User: The target is a bacterial DUF3842 family protein.

Target sequence: MKIGVVDGQGGGIGSQIVKKLRGVLPAEVEIFALGTNGVATANMMKAGATKGASGENAIILNIEQMDLVTGPIGIVLANSMLGELTPRVAEAVAGCRAHKVLLPVEKCGVEIAGIDHKRSLPRLIDEVVKRIEEMIGEKETVKPKGGEDAKEILLSDGCPPR

Starting minibinder: MTEEEVKELARELAEIFPEVGYGPLGDAFLLAEAHGIDVDAVSAEHDAEAEEDTNESALEFLIQAFERKGSLDEFVAFARSQ

The predicted pose of the binder on its target:
């Protein structure tokens, strides 16, 4: 399992995501710090990422090997982060095979209808981390049973039975 | 600072950060850690005590944490330079 955390600027959002993921995920889950610049990558590595790489080509190369990708929604928006998120990076992140769990933001020239914009940034980060934790648990569970009989209850939410 | 002064500053900063994007607000947490602030403890305090779950409310707790560390001027300068 490989999770790519993509960020730019100072890497503060990405660092909080990495820190919280490392606190809840098994050690065998690899967390890749994929920064648009070396400062962002270094801060995410300090927060607990497994491996890090910086720059346009590094992100483009590594993003295709990720199972999950997370970060601010600007990572799929060309020219976000004051231009640090190049059109090529945005295209590669948006188009990669990984499932994406992204933080909504209002100020990238994008508005997402139906979103409660009153949530604080720390709460939004917690929700991203919780969703990723749930998805990893779902991948570890057996497929849901369709059987109507029996005491064979399979947990579909990733939690082991007691 | 008084509770009123904290709220007024938080309101000011909450308007600055959305205008420049939420990346700089995320970077404020890195600044907090650099000044020895336990960001997890600040978040837990916010979770337990805040009346609202907004960036302004989160900033109130962060402002108080910086003040307790004696680093509030550096945080305010960071925010206003964005």
């Amino acid at each position: 399992m490989k999770i790519g955390v993509v960020d730019g600027q100072g890497g503060g959002i990405g660092s909080q995501i990495v820190k919280k993921l490392r606190g809840v995920l098994p050690a065998e889950v690899e967390i890749f710090a994929l920064g648009t610049n070396g400062v962002a990558t270094a801060n995410m590595m300090k927060a607990g990422a497994t491996k890090g790489a910086s720059g346009e080509n590094a992100i483009i190369l590594n993003i295709e090997q990720m199972d999950l990708v997370t970060g601010p929604i600007g990572i799929v928006l060309a020219n976000s982060m004051l231009g640090e998120l190049t059109p090529r990076v945005a295209e590669a992140v948006a188009g990669c095979r990984a499932h994406k769990v992204l933080l909504p933001v209002e100020k990238c020239g994008v508005e997402i209808a139906g979103i409660d914009h009153k949530r604080s940034l720390p709460r939004l980060i917690d929700e991203v981390v919780k969703r990723i934790e749930e998805m990893i648990g779902e991948k570890e569970t057996v497929k849901p049973k369709g059987g109507e009989d029996a005491k064979e209850i399979l947990l579909s939410d990733g939690c082991p039975p007691r | 600072m008084t509770e009123e002064e904290v709220k007024e500053l938080a309101r000011e900063l909450a308007e600055i950060f959305p205008e420049v994007g939420y990346g700089p607000l995320g970077d404020a947490f890195l600044l907090a850690e650099a000044h020895g602030i336990d960001v997890d403890a600040v978040s837990a305090e916010h979770d337990a005590e805040a009346e609202e779950d907004t960036n302004e409310s989160a900033l109130e707790f962060l402002i108080q944490a910086f003040e307790r560390k004696g680093s509030l001027d550096e945080f305010v300068a960071f925010a206003r330079s964005q």

All structures and effects on binding here are computed rather than measured, reflecting how a structure prediction model judges the interface.

What happens with F29D+D53Y in the binder?

Reply: Binder Phe29, in helix 2, rests against target Gln16 and Pro122, while loop residue Asp53 hydrogen-bonds to target Ser120 and leans on Arg123. The pair is predicted to be very harmful, so the starting design remains the baseline. The mutant has no reliable placement on the target. Losing a hydrophobic contact and a small polar side chain could both matter, but their effects cannot be separated.

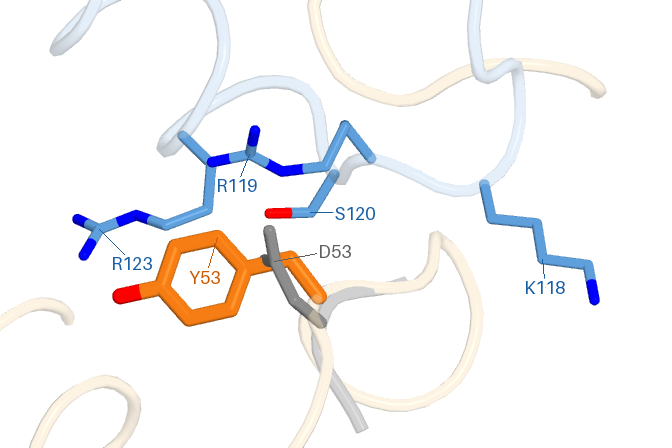
D53Y overlaid on the earlier pose near target Ser120 and Arg123, with the old side chain gray, the new one orange and target residues blue. Throughout, dashed lines are the polar contacts of just the one model drawn; a bond that most other predictions lack is treated as absent in the text.

User: What about N55T?

Reply: Asn55, in binder helix 4, touches target Ser120 and hydrogen-bonds to the backbone of Leu121. Threonine is predicted to be harmful and is not kept. Its binding geometry is uncertain, though a shorter, branched side chain may be unable to reproduce the amide's bond.

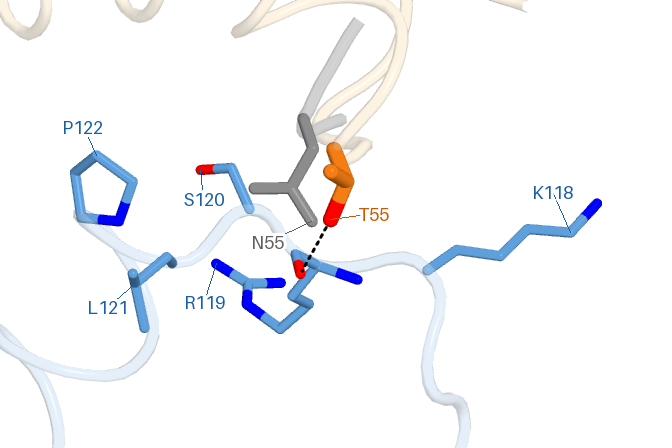
N55T beside target Ser120, Leu121 and Pro122.

User: How does L25K fare?

Reply: Leu25, in binder helix 2, lies against target Leu121. This substitution is predicted to be very harmful, leaving the baseline unchanged. No dependable pose emerges, but a charged lysine is probably a poor partner for that hydrophobic side chain.

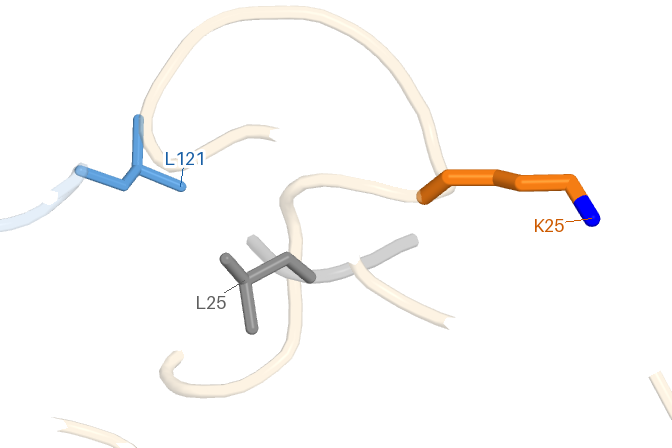
L25K overlaid on the earlier pose beside target Leu121.

User: And E19A+N55I?

Reply: Glu19, in binder helix 1, only grazes target Lys107, whereas Asn55 bonds to the target's Leu121 backbone. Together the substitutions are predicted to be harmful, and both are dropped. The mutant cannot be placed with confidence. Isoleucine has no side-chain group for hydrogen bonding, which is a plausible cause, although E19A may contribute.

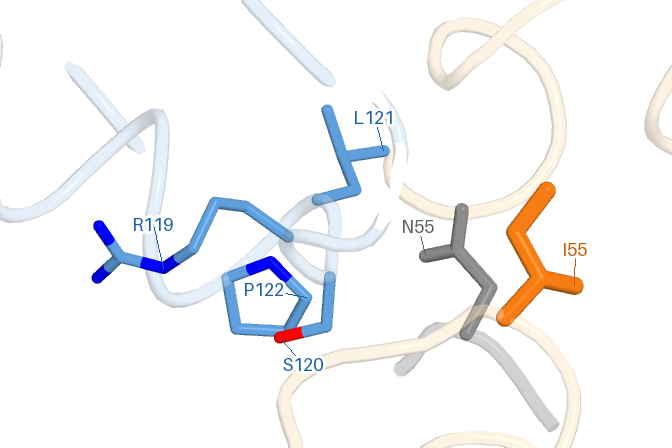
N55I overlaid on the earlier pose near target Ser120 and Leu121.

User: What does D47E do?

Reply: Asp47, in binder helix 3, forms a salt bridge with target Arg123 and sits near the like-charged Asp126. Glutamate is predicted to be helpful, and this mutant becomes the baseline. Glu47 lies against Arg123 without the salt bridge in this model, still close to Asp126, while binder Ser43 and His46 gain hydrogen bonds to Arg123. The longer side chain may let that arginine settle among more partners.

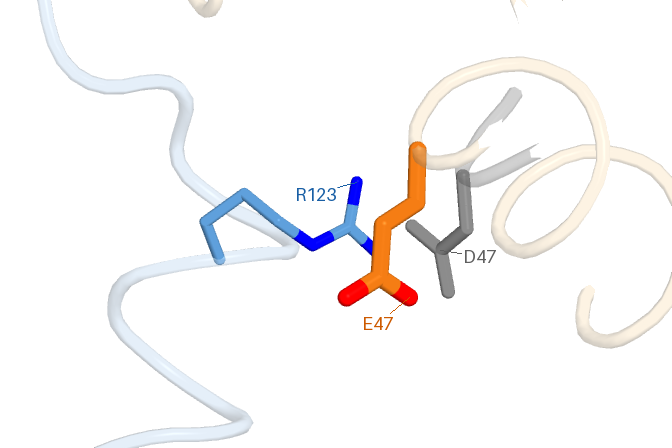
D47E next to target Arg123.

User: What comes of A58F?

Reply: Ala58, in binder helix 4, scarcely reaches target Ser120 and Pro122. The substitution is predicted to be helpful and joins D47E in the baseline. Phe58 sits against Pro122, and binder Asp40 gains a salt bridge to target Lys20. Aromatic rings pair well with proline, so the ring probably covers surface that alanine leaves open.

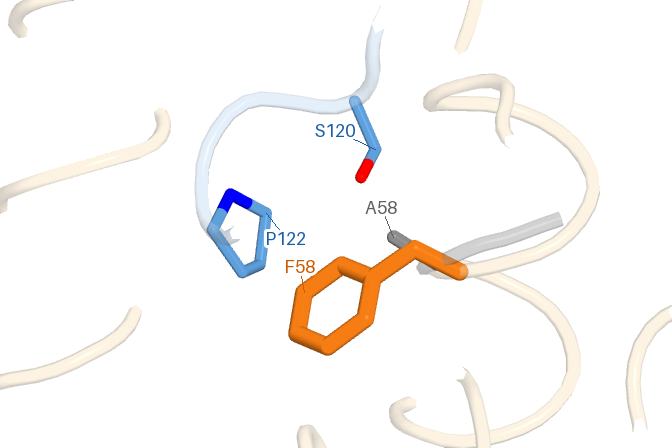
A58F beside target Ser120 and Pro122.

User: How about E19D?

Reply: Binder Glu19 makes only glancing contact with target Lys107. Shortening it is predicted to be harmless, with no clear gain, so the baseline keeps glutamate. Asp19 has no consistent target contact, suggesting that this position contributes little.

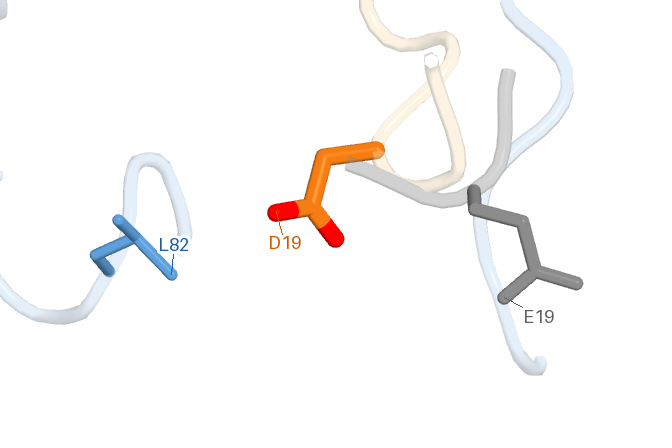
E19D with target Leu82, the old binder overlaid on the new pose.

User: What is the effect of G21S+D53A?

Reply: Gly21, in a binder loop, brushes target Lys107. In this baseline, binder Asp53 forms salt bridges with target Arg119 and Arg123 and hydrogen bonds with Ser120. The combination is predicted to be very harmful and is set aside. Ser21 meets Lys107 more fully, but Ala53 retains only the bond between its backbone and that of Ser120. Losing the carboxylate is a likely cause, though replacing a flexible glycine could also cost something.

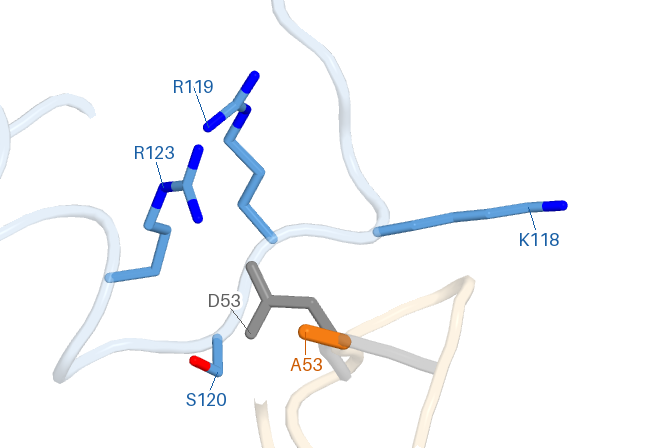
D53A among target Arg119, Ser120 and Arg123.

User: And L25F+F58I?

Reply: Binder Leu25 contacts target Leu121, and binder Phe58 covers target Pro122. This mutant is predicted to be very harmful, so the baseline stands. Both replacements keep those partners, and Ile58 also reaches target Ser120. However, binder Phe29 loses target Leu121, binder Asn55 no longer rests on Ser120, and binder Asp40 loses its bridge to target Lys20. Altered shapes may disturb the surrounding fit, but neither substitution can be singled out.

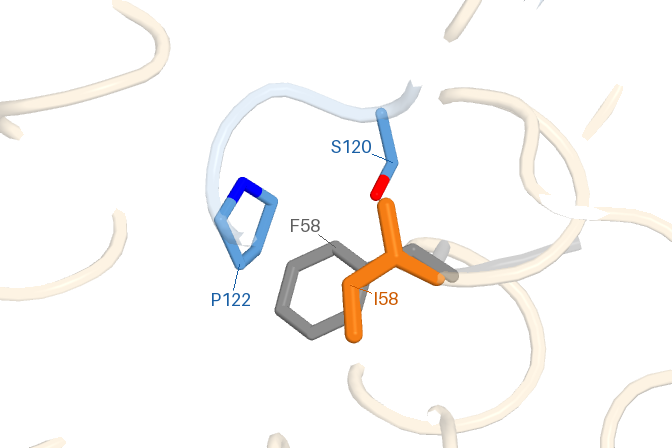
F58I beside target Ser120 and Pro122.

User: What happens with L25E+N55S?

Reply: Binder Leu25 meets the side chain of target Leu121, while binder Asn55 bonds to its backbone. Changing both is predicted to be very harmful, and neither substitution is retained. Glu25 still touches Leu121, putting a charge against a nonpolar group. Ser55 bonds instead to the backbones of target Lys118 and Arg119, and binder Asp53 loses its backbone-to-backbone bond with target Ser120. Either the misplaced charge or the rearranged bonding could be responsible.

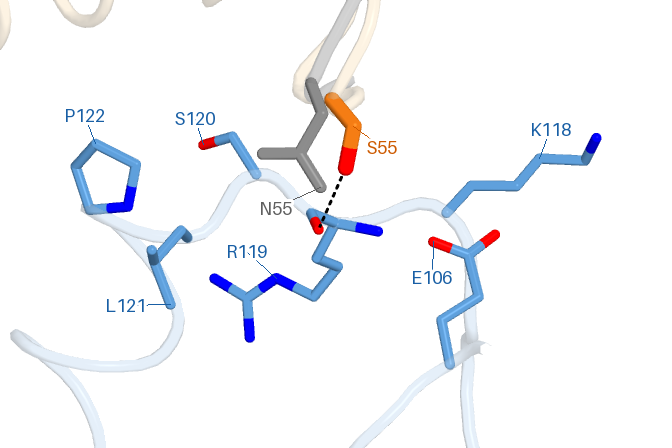
N55S near target Lys118, Arg119, Ser120 and Leu121.

User: How does E47R compare?

Reply: Binder Glu47 lies along target Arg123, near Asp126. Reversing its charge is predicted to be neutral, and Glu47 stays in the baseline. Arg47 still contacts Arg123, now a like charge, and forms a salt bridge with Asp126. With opposite target charges so close together, attraction and repulsion may roughly cancel either way.

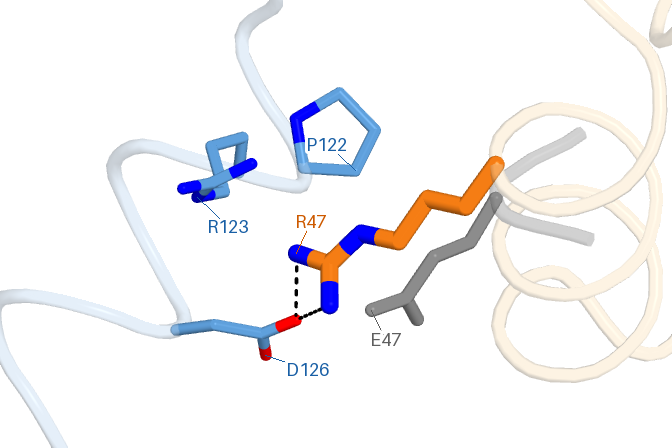
E47R with target Pro122, Arg123 and Asp126.

User: What about P18A+F29L?

Reply: Pro18, in binder helix 1, just skims target Lys107 here, and binder Phe29 touches target Gln16, Leu121 and Pro122. The pair is predicted to be helpful, so both enter the baseline alongside D47E+A58F. Ala18 still skims Lys107, while Leu29 keeps only Gln16. These contacts do not explain the gain. Alanine might suit the helix better than proline, but neither substitution is tested alone.

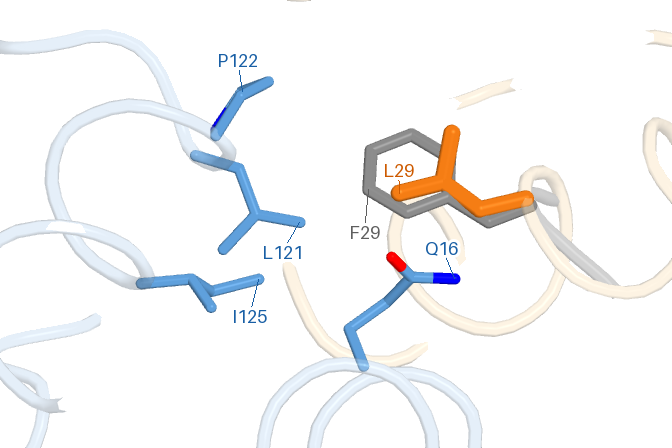
F29L near target Gln16, Leu121 and Pro122.

User: What does L30D+D53P do?

Reply: Leu30, in binder helix 2, nestles against target Gly12 and Asn43. Binder Asp53 bridges to target Arg119, bonds to Ser120 and touches Arg123. The mutant is predicted to be very harmful and is not carried forward. Asp30 switches to hydrogen bonds with target Ser15 and Gln16, Pro53 makes only faint contacts, and binder Ser43 and His46 lose their bonds to Arg123. Proline lacks both a carboxylate and a backbone NH, which may unravel this network, though losing Leu30's packing could matter too.

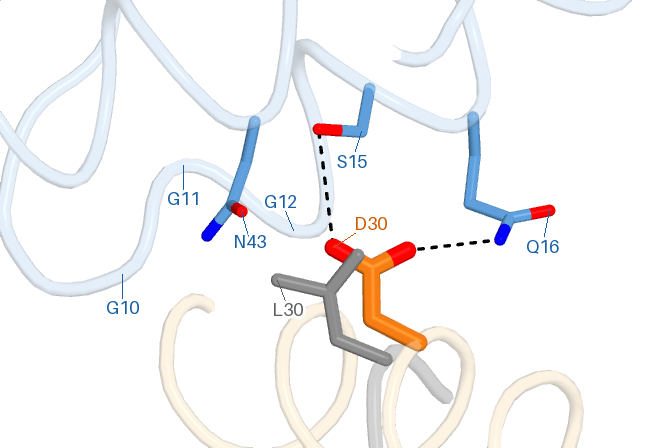
L30D among target Gly12, Ser15, Gln16 and Asn43.

User: And F58T?

Reply: The ring of binder Phe58 rests on target Pro122. Threonine here is predicted to be very harmful, so phenylalanine stays. Thr58 still reaches Pro122, but binder Asp27 loses its bond to target Gly11, and binder Asn55 loses its packing against target Ser120. A small polar side chain probably cannot seat the binder as the broad ring does.

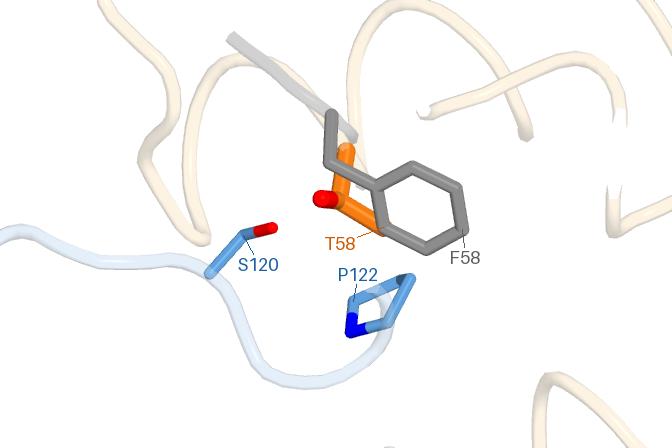
F58T next to target Ser120 and Pro122.

User: How does D27H fare?

Reply: Asp27, in binder helix 2, hydrogen-bonds to the backbone of target Gly10, Gly11 and Gly12. The substitution is predicted to be harmful, and the baseline holds. His27 only grazes target Gly10, Gly12 and Asn43, and binder Glu33 loses its bond to target Gln16. The glycines lead into a helix, where exposed backbone NH groups likely suit a compact carboxylate better than a bulky ring.

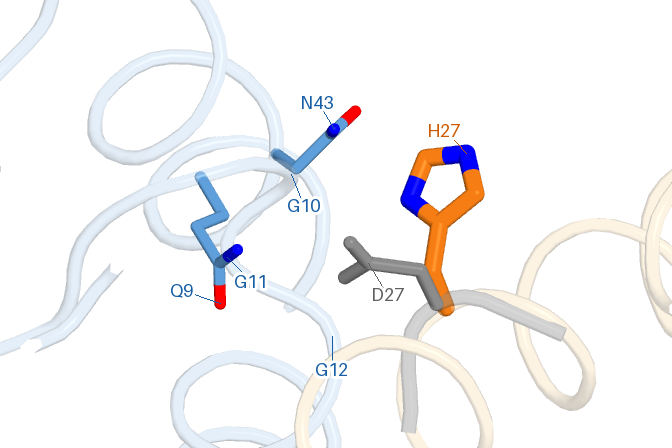
D27H beside target Gly10, Gly11, Gly12 and Asn43.

User: What comes of F58E?

Reply: Binder Phe58 offers target Pro122 an aromatic face. Glutamate is predicted to be very harmful in its place and is not adopted. Glu58 keeps the proline contact, yet binder Tyr22 parts from target Val105, binder Asp27 loses its bond to target Gly11, and binder Asp40 loses its bridge to target Lys20. Merely reaching Pro122 appears insufficient without a broad nonpolar surface.

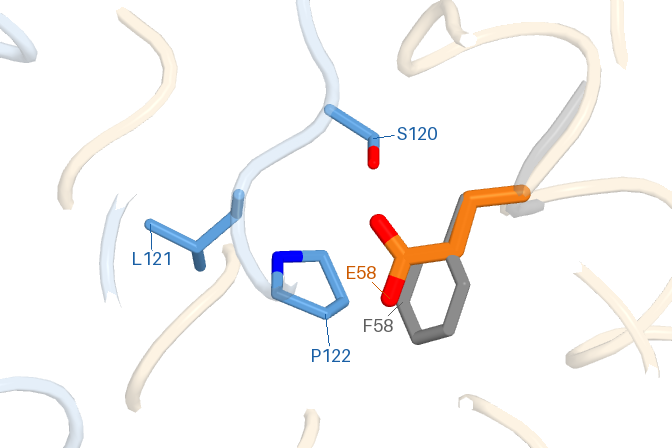
F58E near target Ser120, Leu121 and Pro122.

User: What about E19D+D27S?

Reply: Binder Glu19 brushes target Lys107, and binder Asp27 bonds to the target's run of glycines. This pair is predicted to be very harmful, leaving the baseline as it is. Asp19 still brushes Lys107, but Ser27 loses the hydrogen bonds and hardly reaches target Gly10 and Gly12. Since E19D alone is predicted to be harmless on an earlier baseline, the short, uncharged serine is the likelier cause.

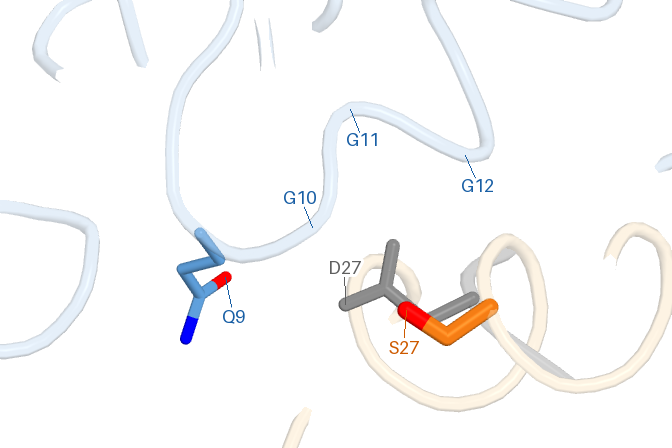
D27S beside target Gly10, Gly11 and Gly12.

User: Which design is best overall?

Reply: The baseline carrying P18A+F29L+D47E+A58F is predicted to be far better than the start, with a confidently modelled interface.

Its sequence: MTEEEVKELARELAEIFAEVGYGPLGDALLLAEAHGIDVDAVSAEHEAEAEEDTNESFLEFLIQAFERKGSLDEFVAFARSQ

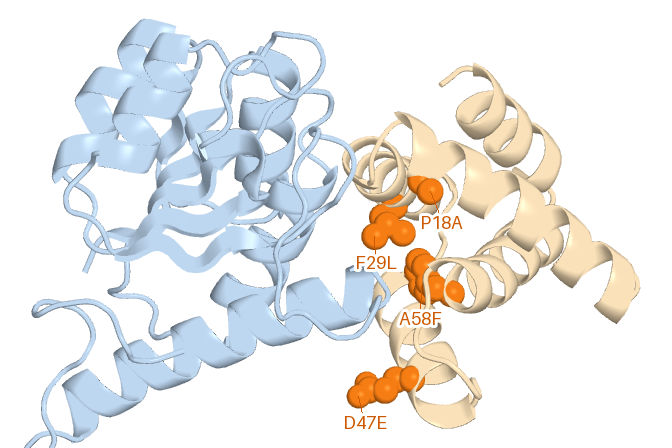
The whole final complex, with the target pale blue, the binder pale orange and the side chains of P18A+F29L+D47E+A58F as orange spheres.

User: What does this target want from a binder?

Reply: The predictions favor polar side chains that engage the target's backbone. Binder Asp27 meets target Gly10 through Gly12, binder Asn55 bonds to target Leu121, and binder Asp53 holds target Ser120 while pairing with Arg119. The evidence for Asp53 comes only from double mutants.

They also favor well-fitted hydrophobic contacts, especially binder Leu25 on target Leu121 and an aromatic ring at binder position 58 on target Pro122. Binder Tyr22, Leu29 and Leu30 add packing against target Val105, Gln16 and Gly12 respectively, with Leu29 favored in combination with Ala18.

Around these, binder Glu33 and Asp40 pair with target Lys19, and Asp40 also with Lys20. Binder Ser43, His46 and Glu47 gather around target Arg123, with Glu47 forming a salt bridge in the final model. A long side chain of either charge appears acceptable at binder position 47, and position 19 tolerates either acid.

The predictions argue against charge at binder position 25, small or polar residues at 58, and replacements at 27, 53 or 55 that give up their hydrogen bonds to the target's backbone.